A leucine closes the chain of the target, a DUF493 domain-containing protein from Geovibrionaceae, setting a hydrophobic side chain at the very end of the sequence, just beyond a strand. All structures and outcomes here are computed: a model scores each interface, and nothing is measured at the bench.

Target: MSETMKELMEFPVIYTFKAMGTNDRKFVNDIKRVFDSKTIDSLIEKPSSKGTYISVSVTTEVADYEELQQIYMSIKNVAGLKYHL

Starting antibody Fv: VH: QVQLVESGGGVVQPGRSLRLSCAASGFSLNPTGTHWVRQAPGKGLEWVAVIFNFTEDTSYIESVKGRFTISRDNSKNTLYLQMNSLRVEDTAVYYCALRHPNQDEWSFNWGQGTLVTVSS VL: DVVMTQSPLSLAVTLGQPASISCRSTQSLEEYDDFNSFNWFQQRPGQSPRRLIYKDGKRVSGVPDRFSGSESGTDFTLKISRVEAEDVGLYYCMQSFMGIVTFGQGTKVEIK

Predicted structure:
């Protein structure tokens, strides 16, 4: 079995967004706010092992490519963001 | 099944340019990033660059900054590497590679590569 | 920047004997959980690289159980319990961190 990606991106899709940033409530709340208009299937907050950072994982249905792109751009602009997946 | 096919390699003189292409089939390019990795003859693998599909953020190894530009065309499901001001040390087989965090922690698919030879 | 250092860079092994390859990173990435990954790749002569081992020593499907990996902090080890002729090739460790990929220098495994 190859390690290749098996997914063709067909919409609508259940997609998980993961963002890591400064470990504070403002960052977490700002990430959550990106999804205010969406039904959230799952939201997971996970501090790093030393507590320096926190990751926020949000699973939601994404209707099309434009929405996916807009969500990523909104996440990119959140203050305190260090990295996203 | 995911397939990546690199093309555009060749033999060029130092200071010249080449544009490499990587055509993806069996999937759309994903949001986490698509990479170029190279391997000089008889040497190890060296990561070169990444582009993130939706934000279009890029990152490069220091030795190619200012000379190489990674880009993509989602309508053609194709990744590009524009290589300018080529040097002999850029001689290598160039692979594209795909990463997708949602399917497993780190997923790679490699093509057969395309050879770039820079010589006088 | 994370640097991955492999040792040895060349390893000649008698058929059927064990082999061990080490990789060390300049910093621990354990705190970064989902945003880092560590892998071992094999590149047989004339072929593209393939992944053998990923997070926590897990083997990719189809990889023989003679391959195992372990990790502790900044130290990572690939072991082949009994080297076979088909194991000849180059072995690389690879770390992804904050979207940047870093390879070790590679270890050439050959049969003496």
């Amino acid at each position: 079995m190859s390690e290749t990606m098996k997914e063709l991106m067909e919409f609508p899709v259940i997609y998980t967004f993961k963002a890591m940033g400064t470990n504070d409530r403002k960052f977490v709340n700002d990430i959550k706010r990106v999804f205010d208009s969406k039904t959230i299937d799952s939201l997971i907050e996970k501090p790093s092992s030393k507590g320096t950072y926190i990751s926020v994982s949000v699973t939601t249905e994404v209707a099309d490519y434009e929405e996916l792109q807009q969500i990523y751009m909104s996440i990119k602009n959140v203050a305190g963001l260090k990295y996203h997946l | 099944q995911v397939q990546l096919v690199e093309s555009g390699g060749g033999v060029v003189q130092p200071g010249r340019s080449l544009r490499l292409s990587c055509a993806a089939s069996g999937f759309s390019l994903n949001p986490t990033g698509t990479h170029w990795v190279r391997q000089a003859p008889g040497k190890g693998l060296e990561w070169v660059a990444v582009i993130f599909n939706f934000t279009e953020d890029t990152s490069y190894i220091e030795s190619v900054k200012g000379r190489f530009t990674i880009s993509r065309d989602n309508s053609k499901n194709t990744l590009y590497l524009q290589m300018n001001s080529l040097r002999v040390e850029d001689t290598a087989v160039y692979y594209c590679a795909l990463r997708h965090p949602n399917q497993d922690e780190w997923s790679f698919n490699w093509g057969q590569g395309t050879l770039v030879t820079v010589s006088s | 920047d994370v640097v991955m250092t492999q040792s040895p860079l060349s390893l000649a092994v008698t058929l059927g004997q064990p082999a061990s390859i080490s990789c060390r990173s300049t910093q621990s990435l354990e705190e970064y959980d989902d945003f880092n990954s560590f892998n071992w790749f094999q590149q047989r002569p004339g072929q593209s690289p393939r992944r053998l081992i990923y997070k926590d020593g897990k083997r990719v499907s189809g990889v023989p159980d003679r391959f195992s990996g372990s990790e502790s902090g900044t130290d990572f080890t690939l072991k082949i319990s009994r080297v076979e002729a088909e194991d000849v090739g180059l072995y690389y460790c690879m770390q992804s961190f904050m979207g940047i990929v870093t390879f070790g220098q590679g270890t050439k495994v050959e049969i003496k």

Numbering is sequential along each chain. Antibody residues are marked VH or VL, and all others belong to the target. The starting design, for which no reliable pose is predicted, is the first running best.

## VL Glu31Asp

VL Glu31Asp leaves the score about level and is not kept. The shorter CDR-L1 side chain hydrogen-bonds to the target's Ser48 and the backbone of Ser49 and Lys50, but these contacts bring no evident advantage.

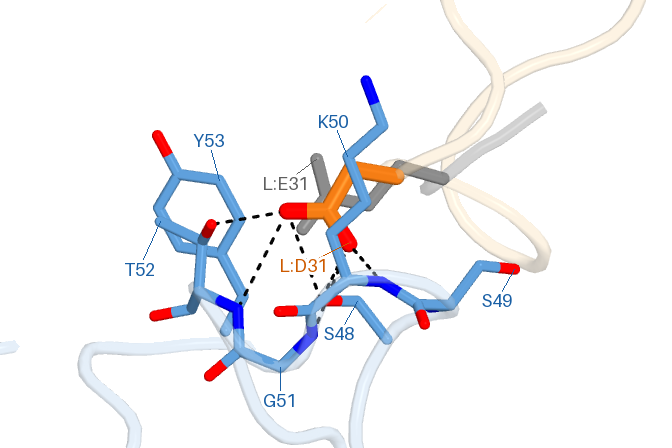
VL Glu31Asp near target Ser48, Ser49 and Lys50, with the old side chain gray, the new one orange and target residues blue. Each close-up shows one of several predicted models, with close polar atoms joined by dashes; a bond that most other predictions lack is treated as absent in the text.

## VH Arg99Gln

By the score, VH Arg99Gln is on a par with the starting design, which stays. The replacement removes a positive charge from CDR-H3, and the glutamine finds no consistent partner on the target.

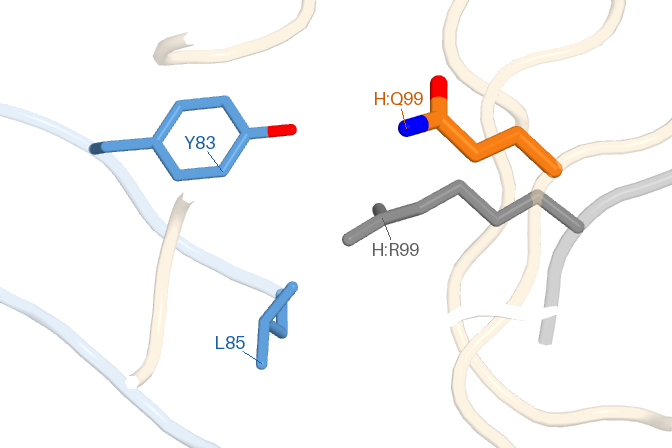
VH Arg99Gln with target Tyr83 and Leu85.

## VH Asn109Gln

VH Asn109Gln makes no appreciable difference and is set aside. It lengthens a CDR-H3 amide by one methylene without establishing a stable contact.

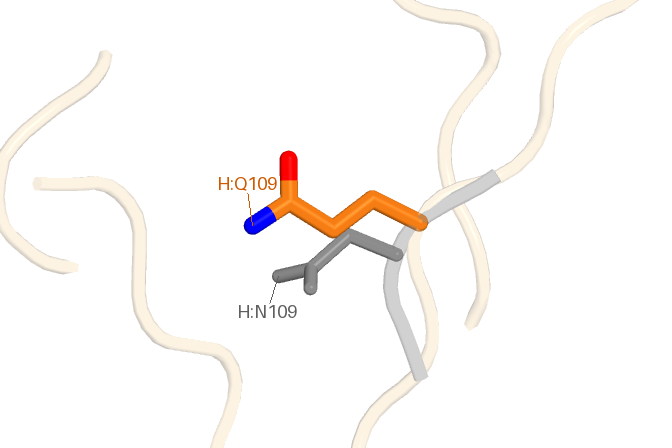
VH Asn109Gln, with the old binder laid onto the new pose and no target residue close enough to draw.

## VH Gly33Leu

VH Gly33Leu is superior by the score and becomes the running best. The leucine makes no persistent contact with the target, so the gain has no direct explanation. Replacing a flexible glycine may restrain CDR-H1 or support neighbouring loops.

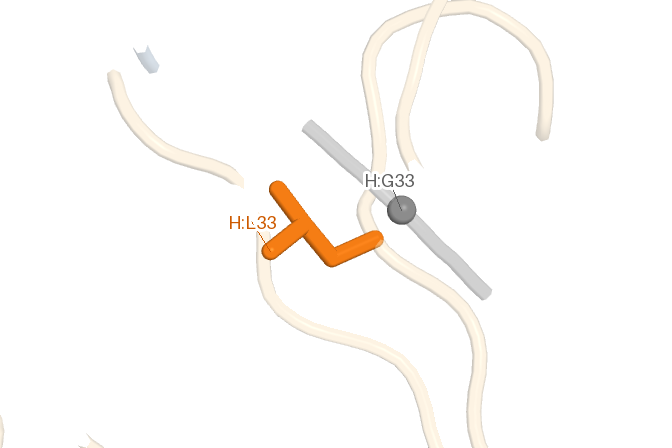
VH Gly33Leu, with no target residue close enough to draw.

## VH Asn30Ile/VL Glu31Tyr

The mutant VH Asn30Ile/VL Glu31Tyr roughly ties with the running best and is not retained. In CDR-H1, VH Asn30 hydrogen-bonds to the target's helical Tyr65, whereas isoleucine only packs against Tyr65 and Met9. VL Tyr31 trades the glutamate's packing on Ser48 for a backbone-to-backbone hydrogen bond with Ser49, while VL Glu30 picks up Ser48 and Thr52. Gains and losses may cancel.

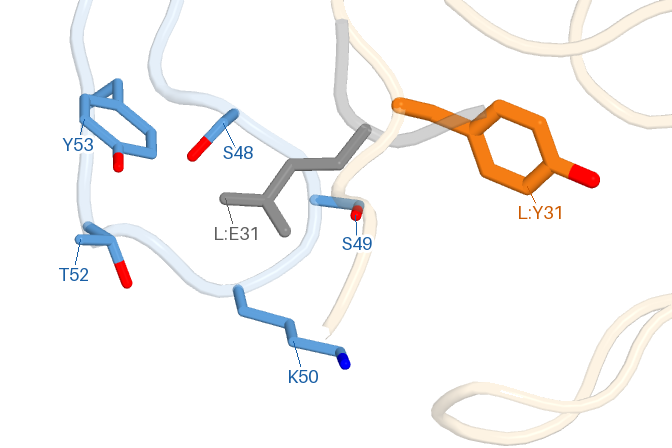
VL Glu31Tyr near target Ser48, Ser49 and Thr52.

## VH Asn53Thr/Thr55Ser

VH Asn53Thr/Thr55Ser proves inferior by the score and is dropped. In CDR-H2, VH Asn53 packs against and hydrogen-bonds to the target's Tyr72, contacts that threonine does not sustain. VH Ser55 hydrogen-bonds to His84 but, lacking a methyl group, gives up the packing on Lys76 and His84. The bond from VH Asn30 to Tyr65 also goes. Either replacement could be responsible.

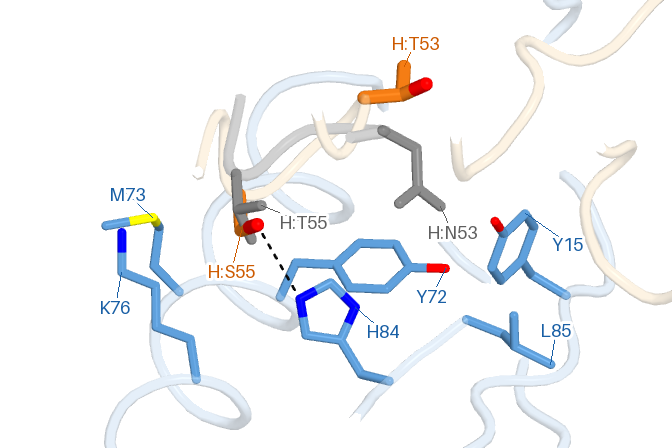
VH Asn53Thr/Thr55Ser with target Tyr72, Lys76 and His84.

## VH Ser28Thr/Phe52His

The score finds VH Ser28Thr/Phe52His superior, and both replacements are carried forward. VH Ser28 lies against the target's Met5 and Leu8, while threonine only grazes Leu8. Either ring at VH position 52 merely brushes His84. Elsewhere, VL Asp34 exchanges a salt bridge with Lys18 for a hydrogen bond to Ser57. The local contacts do not explain the gain, and neither replacement can be credited alone.

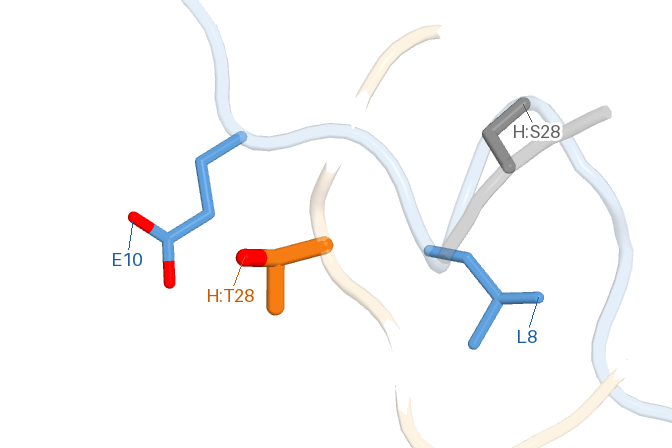
VH Ser28Thr near target Leu8 and Glu10, with the old binder laid onto the new pose.

## VH Asn53Asp

VH Asn53Asp is far inferior by the score and is rejected. The asparagine has no stable contact in the current running best, and the aspartate only skims the target's Met5 and Tyr65. The pose shifts: VH Thr55 leaves His84, VL Tyr32 leaves Ser48, and VL Asp34 returns from Ser57 to Lys18. As the two side chains are nearly identical in shape, the likely cause is the added charge or the lost hydrogen-bond donor.

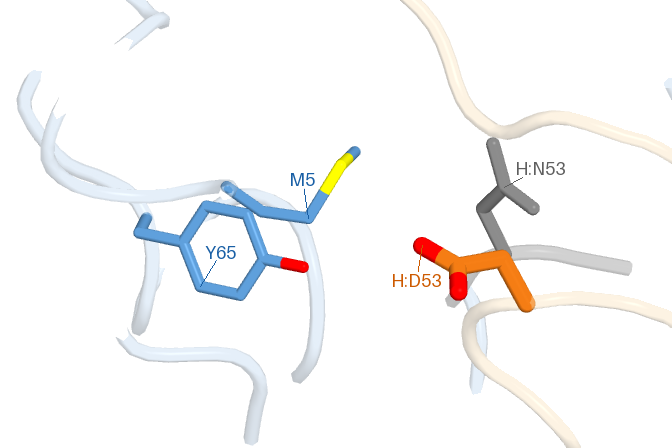
VH Asn53Asp with target Met5 and Tyr65.

## VH Arg99Met

With VH Arg99Met the design is inferior by the score, so arginine stays. VH Arg99 packs against the target's terminal Leu85, but methionine, though hydrophobic, does not hold that contact. VL Tyr32 also loses Ser48, and VL Asp34 loses Ser57. Arginine's reach may matter now that there is a pose to support, unlike when glutamine was tried.

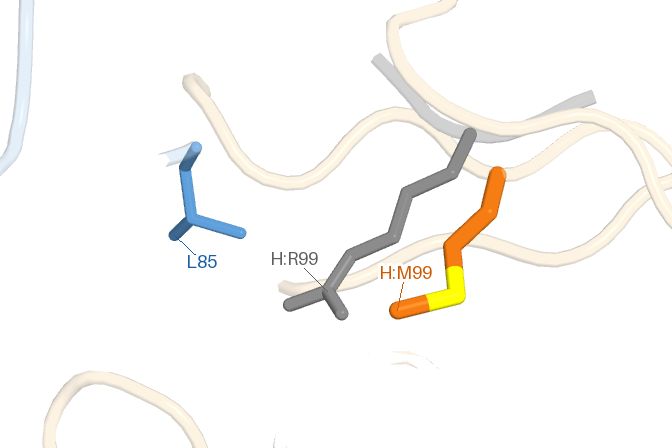
VH Arg99Met with target Leu85.

## VH Asn30Asp/Arg99Lys

VH Asn30Asp/Arg99Lys also scores as inferior and is discarded. Neither residue at VH position 30 engages the target consistently, and lysine keeps arginine's charge but not its contact with Leu85. The binder moves, separating VH Thr55 from His84 and VH Asn102 from the Thr16 backbone. Positive charge alone may be insufficient at VH position 99, although the aspartate could share the blame.

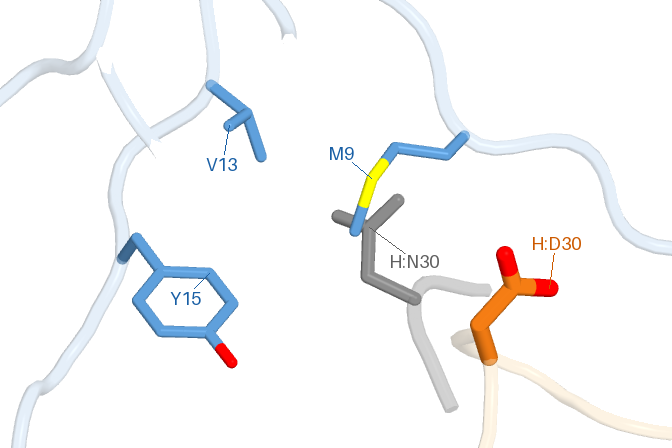
VH Asn30Asp near target Met9, Val13 and Tyr15.

## VL Glu31Arg/Phe35Tyr

By the score, VL Glu31Arg/Phe35Tyr is markedly inferior, and the running best stands. VL Phe35 nestles among the target's Lys18, Ala19, Met20, Ser55, Tyr83, His84 and Leu85. Tyrosine hydrogen-bonds to the Lys18 backbone but no longer packs on Ala19, Ser55 or His84. VL Arg31 bonds through its backbone to Ser49, which the glutamate hardly touches. The pose shifts, and VL Asp33 loses its salt bridge to Lys46. The hydroxyl may crowd a snug site, but the charge reversal could also contribute.

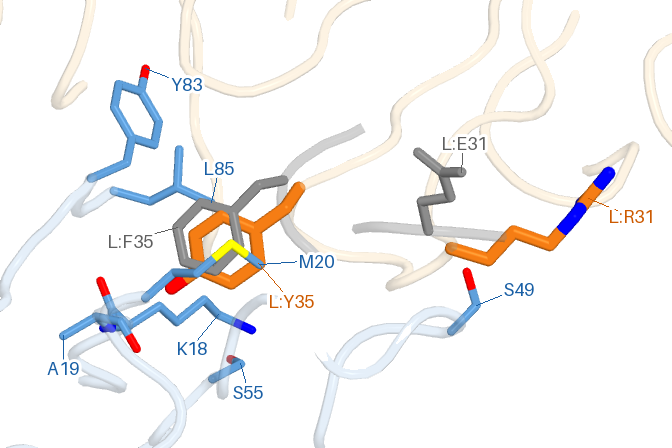
VL Glu31Arg/Phe35Tyr with target Lys18, Met20, Ser49, Tyr83 and Leu85.

## VH Asn102Gly

VH Asn102Gly yields an inferior score and is not adopted. This CDR-H3 asparagine rests on the target's strand residues Tyr15 and Thr16 and hydrogen-bonds to the Thr16 backbone. Glycine keeps none of this, and as the pose changes VH Pro101 leaves Leu85. The amide plausibly anchors the loop.

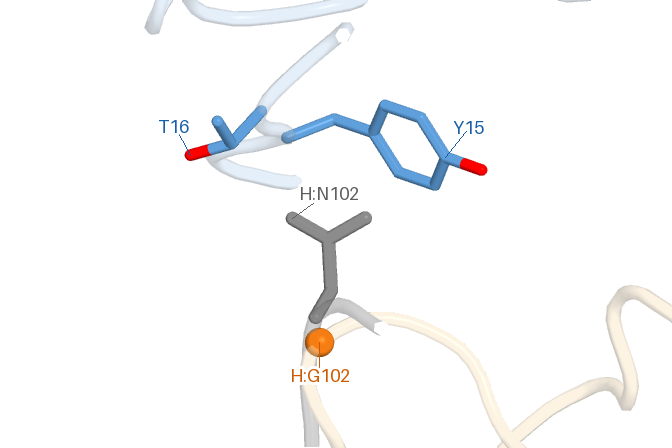
VH Asn102Gly with target Tyr15 and Thr16.

## VL Glu31Ser/Asp34Gln

The mutant VL Glu31Ser/Asp34Gln is inferior by a wide margin and goes no further. Serine, like glutamate, only brushes the target's Ser48 and Ser49. VL Asp34 packs on Lys18 and hydrogen-bonds to Ser57, whereas the longer, neutral glutamine lies against Leu85 instead. Losing a carboxylate from this lysine-bearing surface is the likelier cause, though no mutant isolates it.

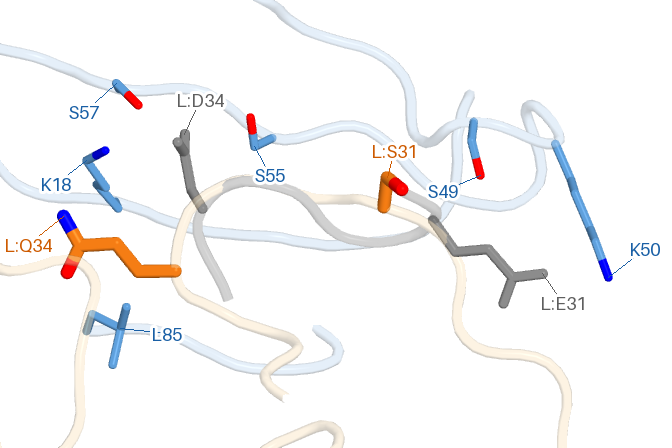
VL Glu31Ser/Asp34Gln with target Lys18, Ser49, Ser57 and Leu85.

## VH Asn102Asp

The score rates VH Asn102Asp inferior, and asparagine is retained. Aspartate loses the contacts with the target's Tyr15 and Thr16, the pose shifts, and VH Pro101 again parts from Leu85. Neither aspartate nor glycine has a side-chain hydrogen-bond donor, which suggests that the amide's bond to the Thr16 backbone is what counts.

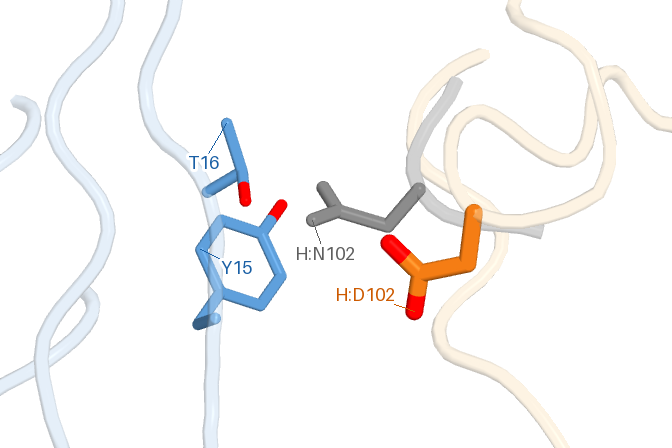
VH Asn102Asp with target Tyr15 and Thr16.

## VH Asn30Ser

VH Asn30Ser is superior by the score and takes over as the running best. The asparagine no longer holds a steady contact, whereas serine hydrogen-bonds to the target's Tyr65. A short hydroxyl side chain seems to suit the present spacing, restoring a bond that neither isoleucine nor aspartate makes.

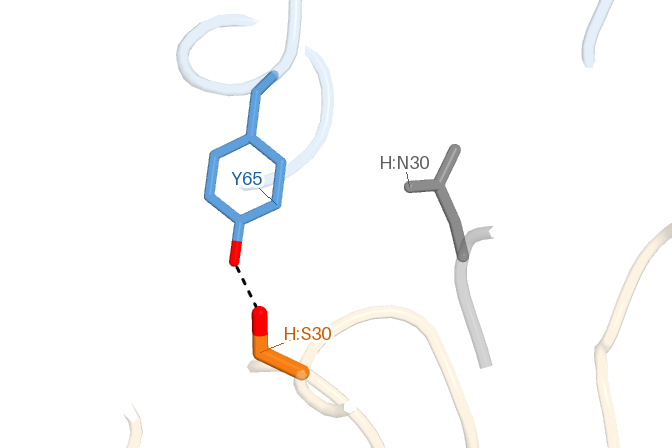
VH Asn30Ser with target Tyr65, the old binder laid onto the new pose.

## The resulting interface

The best design overall carries VH Ser28Thr/Asn30Ser/Gly33Leu/Phe52His and an unchanged VL. It is far superior to the start by the score, although its predicted interface is only moderately confident.

Final design: VH: QVQLVESGGGVVQPGRSLRLSCAASGFTLSPTLTHWVRQAPGKGLEWVAVIHNFTEDTSYIESVKGRFTISRDNSKNTLYLQMNSLRVEDTAVYYCALRHPNQDEWSFNWGQGTLVTVSS VL: DVVMTQSPLSLAVTLGQPASISCRSTQSLEEYDDFNSFNWFQQRPGQSPRRLIYKDGKRVSGVPDRFSGSESGTDFTLKISRVEAEDVGLYYCMQSFMGIVTFGQGTKVEIK

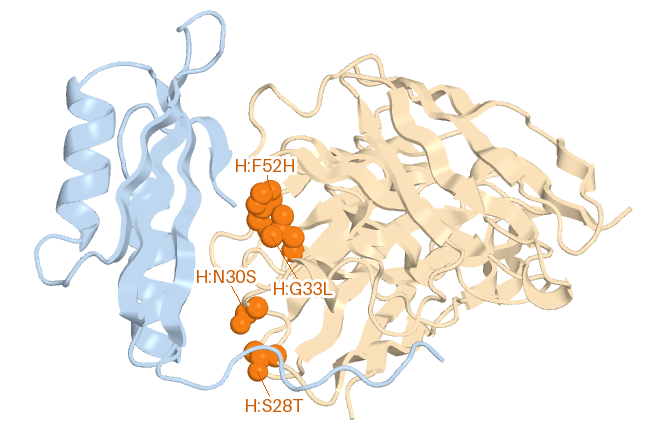
The whole final complex, with the target pale blue, the binder pale orange and side chains that differ from the start as orange spheres.

On the target's strands, the predictions favor an unsubstituted aromatic ring, VL Phe35, among Lys18, Met20 and Tyr83. Beside it they favor short acidic side chains: VL Asp33 and Asp34 both pair with Lys46, and the latter also bonds to Ser57. The Thr16 backbone calls for a neutral amide, VH Asn102. The terminal Leu85 is covered by VH Arg99, VH Pro101 and, in this final model, VH Leu33.

On the helical side, the predictions favor a small hydroxyl, VH Ser30, against Tyr65 and an amide, VH Asn53, against Tyr72. VH Thr55 packs on Lys76 and His84. VH Phe54 spreads across the helix and VH Asp57 pairs with Lys76, though neither is varied here.

The predictions argue against aspartate at VH position 53 or 102, glycine at VH position 102 and methionine at VH position 99. Less certainly, because they appear only in double mutants, lysine at VH position 99, glutamine at VL position 34 and tyrosine at VL position 35 are also best avoided.